# Reading an antibody interface on an excisionase family protein

The target is an excisionase family DNA binding protein from Deinococcus yavapaiensis KR-236, and the binder is an antibody Fv. All structures and outcomes here are computed; none comes from a binding experiment.

Target sequence: MSDGVPNVLSLSVTADVLGVSYETLRGQADRGHVACVQFTPRGKRWVRREEVERLARMLHVIPDFSHAL

Starting design: VH: QVQLQQWGAGLLKPSETLSLTCAVYGGSFSGYYWSWIRQPPGKGLEWIGEINHSGKTSYNPSLKSRVTISVDTSKNQFSLKLSSVTAADTAVYYCARFEYADDDVYSDNWGQGTLVTVSS VL: DVVMTQSPLSLPVTPGEPASISCRSSQSVVDSFGINYLDWYLQKPGQSPQLLIYLASNRASGVPDRFSGSGSGTDFTLKISRVEAEDVGVYYCMQRLSTTITFGQGTKVEIK

Numbering runs sequentially along each chain, with no antibody scheme. Binder residues are marked VH or VL, and all others belong to the target.

The starting design sits across the target loop from Q38 to W46. R42 forms a salt bridge with VH E50, lies against VH Y33 and VL I101, and hydrogen bonds to the backbone of CDR-L3. From CDR-H3, VH Y100 and VH D102 meet R45, while VH D103 reaches Y22 on a helix. From CDR-L1, VL F33 rests on V8, F39 and W46, and VL I35 and VL Y37 meet the loop around K44.

Each round makes a change to the incumbent, the best design so far, and is judged against it.

## Round 1: VH S30D

What does VH S30D, in CDR-H1, do to the design?

Prediction: essentially no change. The serine only grazes D30, and the aspartate only grazes D30 and R31, so the new charge finds no firm partner. Elsewhere, VH E99 gains a salt bridge with R26 and VH D103 loses its hydrogen bond to Y22, which may roughly cancel. The starting design remains the incumbent.

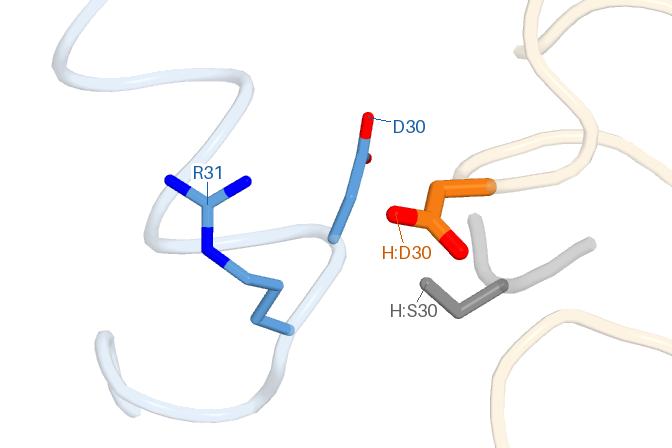
VH S30D near target D30 and R31, with the old side chain gray, the new one orange and target residues blue. Only one of the repeated predictions is pictured each time, with dashes for its possible hydrogen bonds; the text follows the consensus of the predictions, so the two can differ.

## Round 2: VL Y37R

How does the design respond to VL Y37R, in CDR-L1?

Prediction: a large loss. The tyrosine lies against G43 and hydrogen bonds to the backbone of K44. With arginine, no reliable pose emerges, so there are no new contacts to read. Plausibly, a flexible cation is a poor substitute for a flat ring beside such a basic loop. The tyrosine stays.

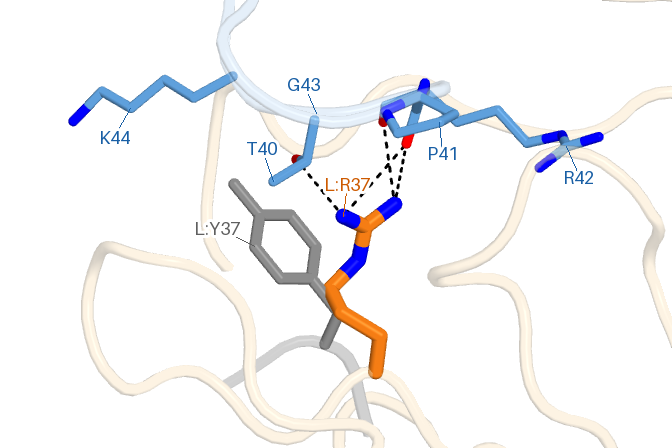
VL Y37R with target residues T40 through K44.

## Round 3: VH E50M

What follows from VH E50M, which puts a neutral side chain into CDR-H2?

Prediction: the loss is large. The glutamate packs against R42 and pairs with its charge, whereas the methionine variant cannot be placed on the target with confidence. Methionine offers similar length but no charge, which suggests that the enclosed arginine needs its counterion. The change is dropped.

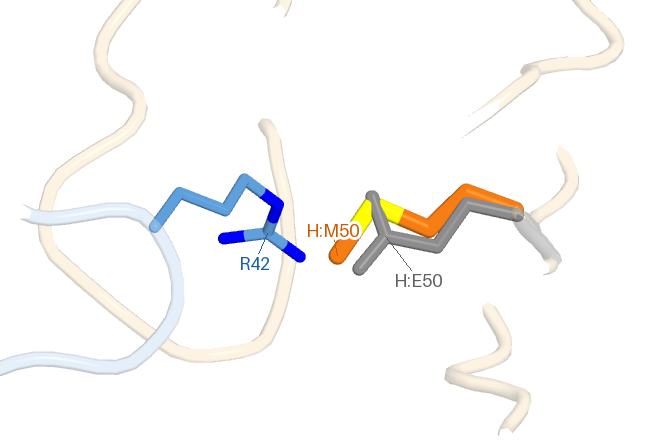
VH E50M beside target R42, with the variant overlaid on the earlier design's pose.

## Round 4: VL L97G

What happens when VL L97G removes a side chain from CDR-L3?

Prediction: neither gain nor loss. Leucine packs against T40, while glycine merely brushes T40 and P41. VL Y37 picks up contact with T40, perhaps making up the difference, and VH D103 loses its hydrogen bond to Y22. The leucine looks dispensable, but the incumbent stands.

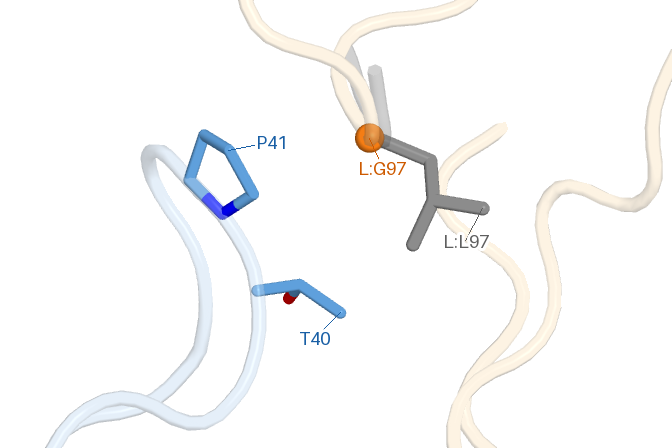
VL L97G beside target T40 and P41.

## Round 5: VH A101Y

How does VH A101Y fare, with a ring replacing a methyl group in CDR-H3?

Prediction: a gain. The alanine skims R42, G43 and K44, and the tyrosine likewise only skims R42, K44 and R45, so direct contact explains little.

The differences lie with its neighbours. VH D103 gains hydrogen bonds to S12 and the L11 backbone, and now bonds to Y22 through its own backbone in place of its side chain. VH D102 gives up a hydrogen bond to the R45 backbone. The benefit may therefore come from a reseating of CDR-H3. This variant becomes the incumbent.

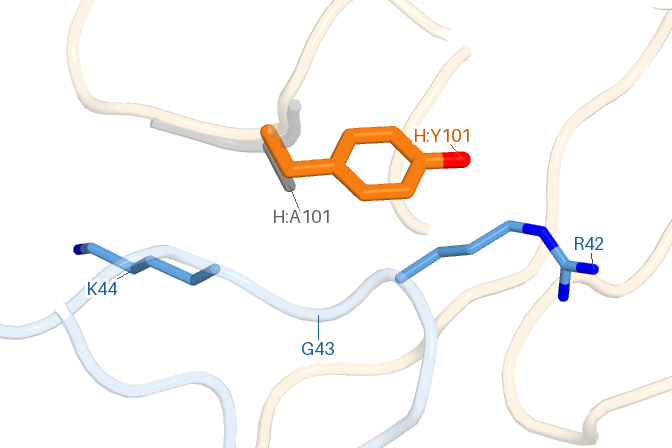
VH A101Y with target R42, G43 and K44.

## Round 6: VH D103Y

What comes of VH D103Y, further along CDR-H3?

Prediction: this is a loss. In the incumbent, the aspartate hydrogen bonds to S10, S12 and the backbone of L11 and S12, contacts Y22, and forms a salt bridge with K44. Tyrosine keeps only a faint touch on S12, and VH D104 also loses its hold on Y22 and R26.

A compact carboxylate is well suited to accepting hydrogen bonds from hydroxyls and backbone amides, and a bulky neutral ring probably cannot take its place. The aspartate is retained.

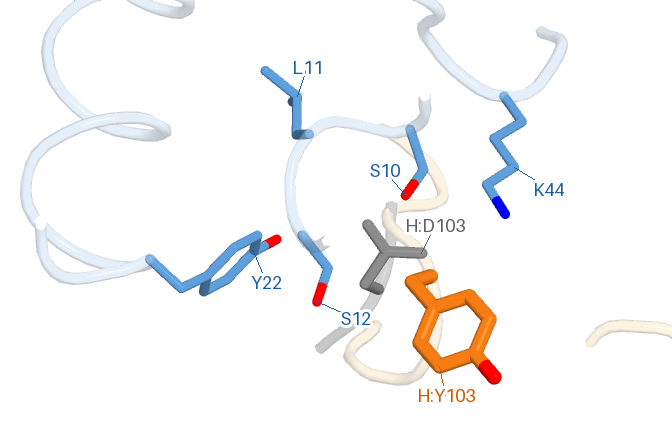
VH D103Y with target S10, L11, S12, Y22 and K44.

## Round 7: VH Y100R

Where does VH Y100R, also in CDR-H3, leave the design?

Prediction: at a loss. The tyrosine packs against Q38 and R45. Arginine still touches R45 but brings positive charge close to it. Repulsion may contribute, as may the missing ring, and a restored hydrogen bond from VH D102 to the R45 backbone does not compensate. The incumbent holds.

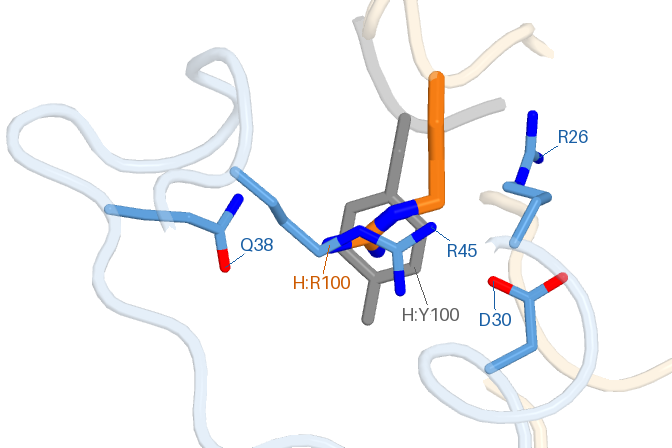
VH Y100R with target R26, D30, Q38 and R45.

## Round 8: VH E50Y

What is the effect of an aromatic residue in CDR-H2, through VH E50Y?

Prediction: a large loss results. The glutamate's salt bridge to R42 is no longer possible, and the variant has no dependable pose. Tyrosine can stack against arginine, yet it does no evident good here. Since methionine also fares badly, the missing negative charge is the simplest shared explanation. The glutamate stays.

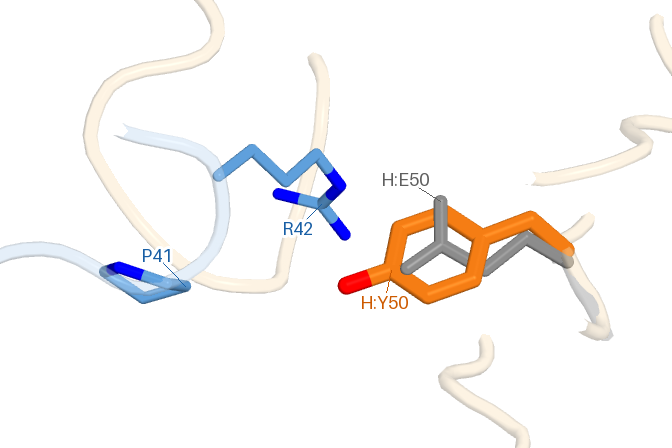
VH E50Y near target P41 and R42, with the variant overlaid on the earlier design's pose.

## Round 9: VH Y101S

What does VH Y101S do, placing a small polar residue in CDR-H3?

Prediction: about level. Serine, like tyrosine, makes only glancing contact with R42 and K44. VH D102 regains its hydrogen bond to the R45 backbone, while VH Y100 loses packing on Q38 and VL R96 loses packing on R42.

The gain in round 5 therefore does not seem to require a ring, which fits an indirect effect on the loop. The incumbent keeps its tyrosine.

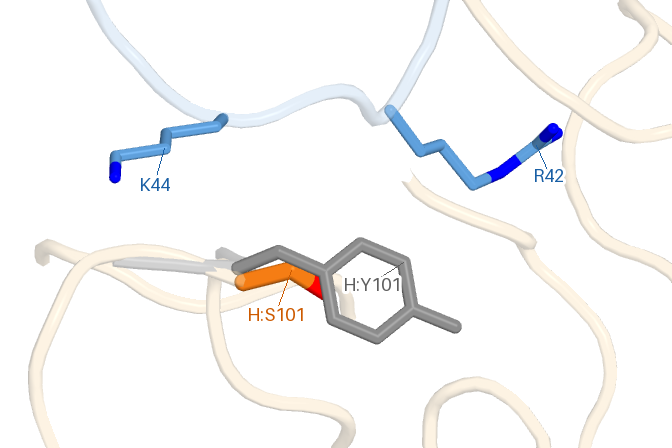
VH Y101S with target R42 and K44.

## Round 10: VH G31K

How does VH G31K, a long basic side chain in CDR-H1, affect the result?

Prediction: no appreciable difference. Glycine scarcely reaches D30, whereas lysine packs against it. Although the charges are opposite, no salt bridge appears, and added contact at this margin seems to count for little. The change is not kept.

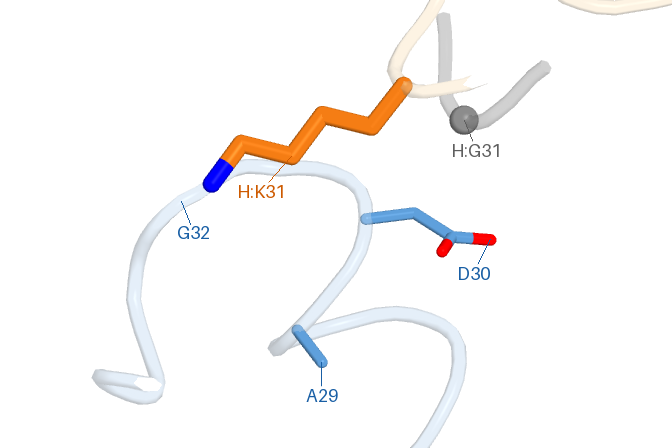
VH G31K with target A29, D30 and G32.

## Round 11: VH Y33N

What happens with VH Y33N, in the same CDR?

Prediction: the design suffers a large loss. Tyrosine hydrogen bonds to Q38 and packs against R42, while the shorter asparagine hardly touches R42 and misses Q38. Further away, VL I35 and VL Y37 lose their contacts with K44, and VH D103 loses its bond to the L11 backbone.

New hydrogen bonds from VH D102 to R45 and from VL R96 to R42 do not offset this. The tyrosine's reach and flat face likely help seat the whole target loop, and it stays.

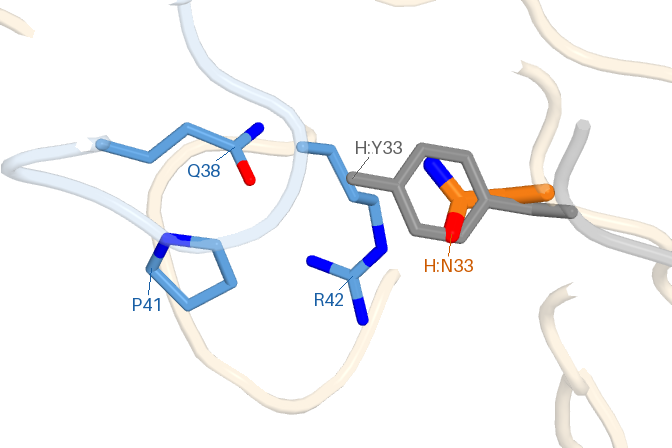
VH Y33N with target Q38, P41 and R42.

## Round 12: VH Y32A

And what of VH Y32A, one position earlier?

Prediction: a gain over the incumbent. This tyrosine only brushes R26, and alanine has no consistent contact with the target. VH S30 now packs against D30, while VH Y100 loses its packing on Q38.

Removing an underused ring may let CDR-H1 settle against the helix, though the contacts alone do not establish why the design improves. The new incumbent carries VH Y32A + A101Y.

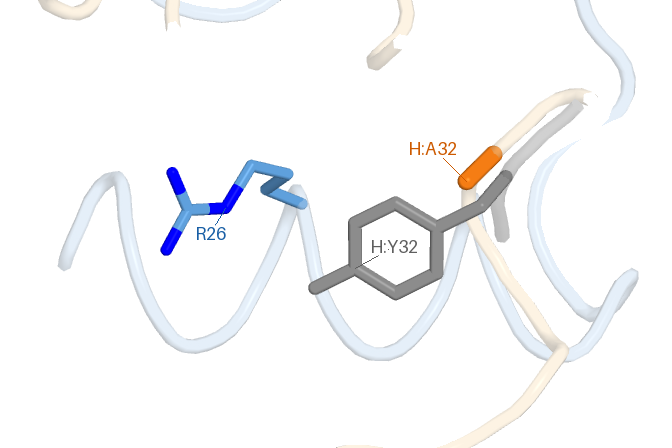
VH Y32A near target R26.

## Round 13: VH D102M

What does the exchange of an acid for a hydrophobic residue, VH D102M, bring to CDR-H3?

Prediction: it brings a large loss. Aspartate packs against L11 and forms a salt bridge with R45. Methionine instead lies against Y22 and R26, while VH D103 and VH D104 lose packing on Y22 and the latter also loses its hydrogen bond there. The change apparently both removes a charge pair and displaces its neighbours. It is discarded.

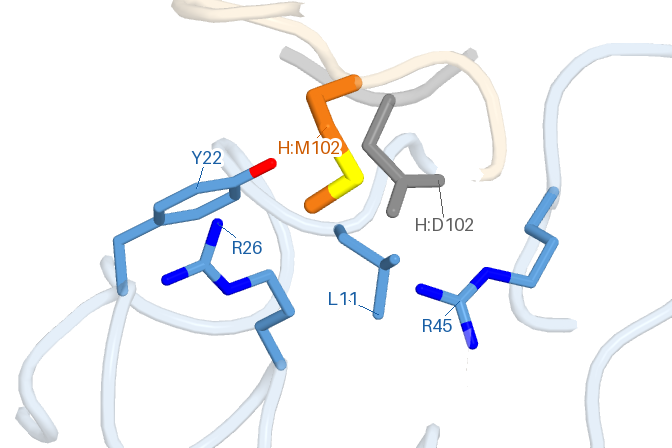
VH D102M with target L11, Y22, R26 and R45.

## Round 14: VL D31S

How does VL D31S, in CDR-L1, turn out?

Prediction: as a loss. Both residues make only marginal contact with T40, so the contacts do not explain it. The aspartate might shape CDR-L1 or attract the basic target loop from a distance, but both ideas are conjecture. The incumbent is unchanged.

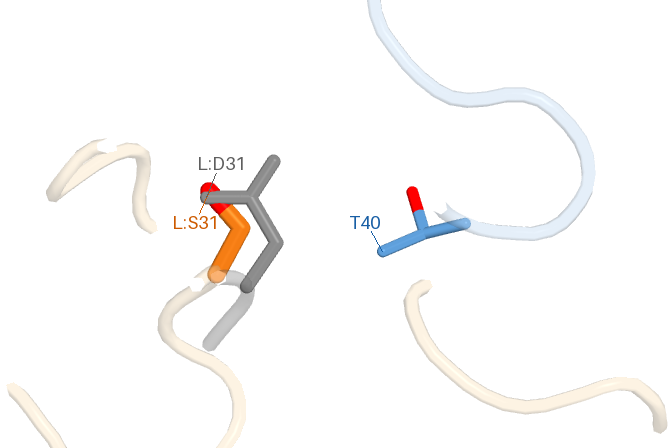
VL D31S beside target T40.

## Round 15: VH Y100D

What happens when VH Y100D adds an acid to CDR-H3?

Prediction: a loss. The tyrosine packs against R45. Aspartate does too, and adds a hydrogen bond to Q38, but forms no salt bridge. Along the loop, VH Y101 gains contact with K44 and VH D102 with Y22, while VH D103 loses its hold on Y22 and the L11 backbone.

With both arginine and aspartate falling short, the ring itself probably matters, perhaps by bracing CDR-H3 against R45. The tyrosine remains.

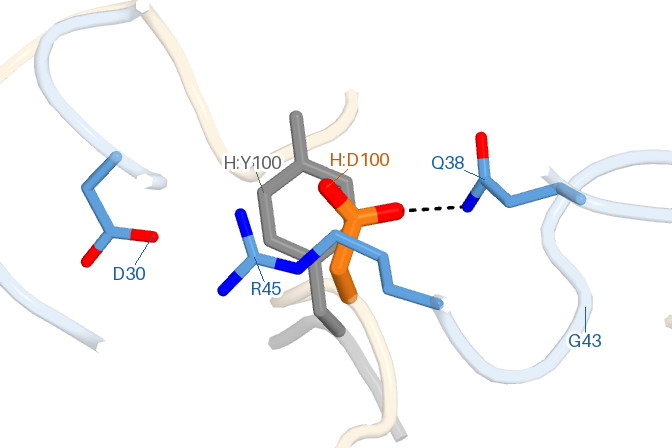
VH Y100D with target D30, Q38, G43 and R45.

## Round 16: VL Y37R

What does VL Y37R do now that the incumbent carries VH Y32A + A101Y?

Prediction: a large loss, as in round 2. This time there is a pose to read. Arginine hydrogen bonds to T40 and the backbone of P41 and R42, abandoning the tyrosine's contacts with G43 and K44.

VH D102 gains a bond to the R45 backbone, but VH D103 loses hydrogen bonds to L11 and Y22, and VH D104 loses its bond to Y22. The new bonds seem to come at the expense of the wider fit, and the change is set aside.

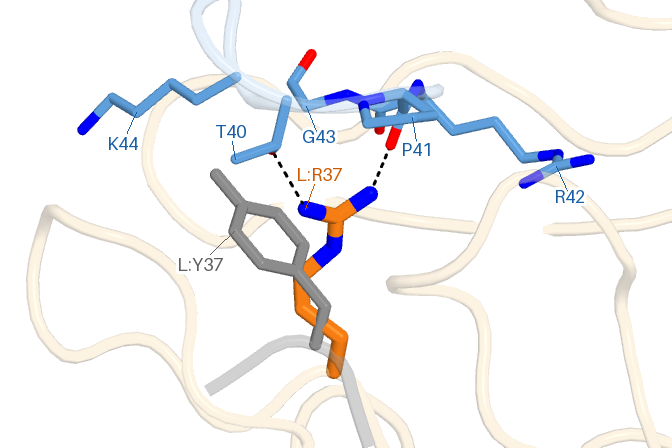
VL Y37R with target T40, P41, R42, G43 and K44.

## The final design

The best design overall is VH Y32A + A101Y, with VL unchanged. It shows a large predicted gain over the start, and its modelled interface is moderately confident.

Final sequence: VH: QVQLQQWGAGLLKPSETLSLTCAVYGGSFSGAYWSWIRQPPGKGLEWIGEINHSGKTSYNPSLKSRVTISVDTSKNQFSLKLSSVTAADTAVYYCARFEYYDDDVYSDNWGQGTLVTVSS VL: DVVMTQSPLSLPVTPGEPASISCRSSQSVVDSFGINYLDWYLQKPGQSPQLLIYLASNRASGVPDRFSGSGSGTDFTLKISRVEAEDVGVYYCMQRLSTTITFGQGTKVEIK

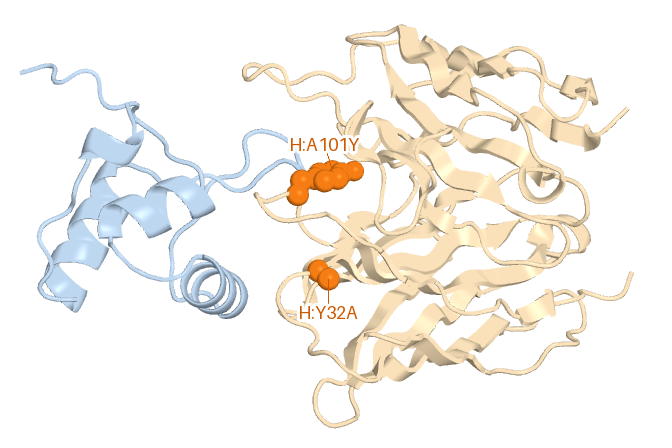
The whole final complex, with the target pale blue, the binder pale orange and the side chains that differ from the start as orange spheres.

## What does this target want from a binder?

The predictions favor acids and aromatic rings at particular places along the basic loop. R42 is best served by glutamate at VH 50 and tyrosine at VH 33, and R45 by tyrosine at VH 100 and aspartate at VH 102. Aspartate at VH 103 links the S10 to S12 segment with Y22 and K44, and tyrosine at VL 37 suits G43 and K44. VH D104 against Y22 and R26, and VL F33 against V8, F39 and W46, complete the picture, although neither is itself varied.

At the margins, the predictions favor alanine over tyrosine at VH 32, tyrosine or serine at VH 101, and aspartate over serine at VL 31. VH 30, VH 31 and VL 97 tolerate the changes tried. What the predictions disfavor is neutralizing the acids that pair with the target's basic residues, placing arginine beside that loop, or trading a well-seated tyrosine for a residue that offers only charge or hydrogen bonds.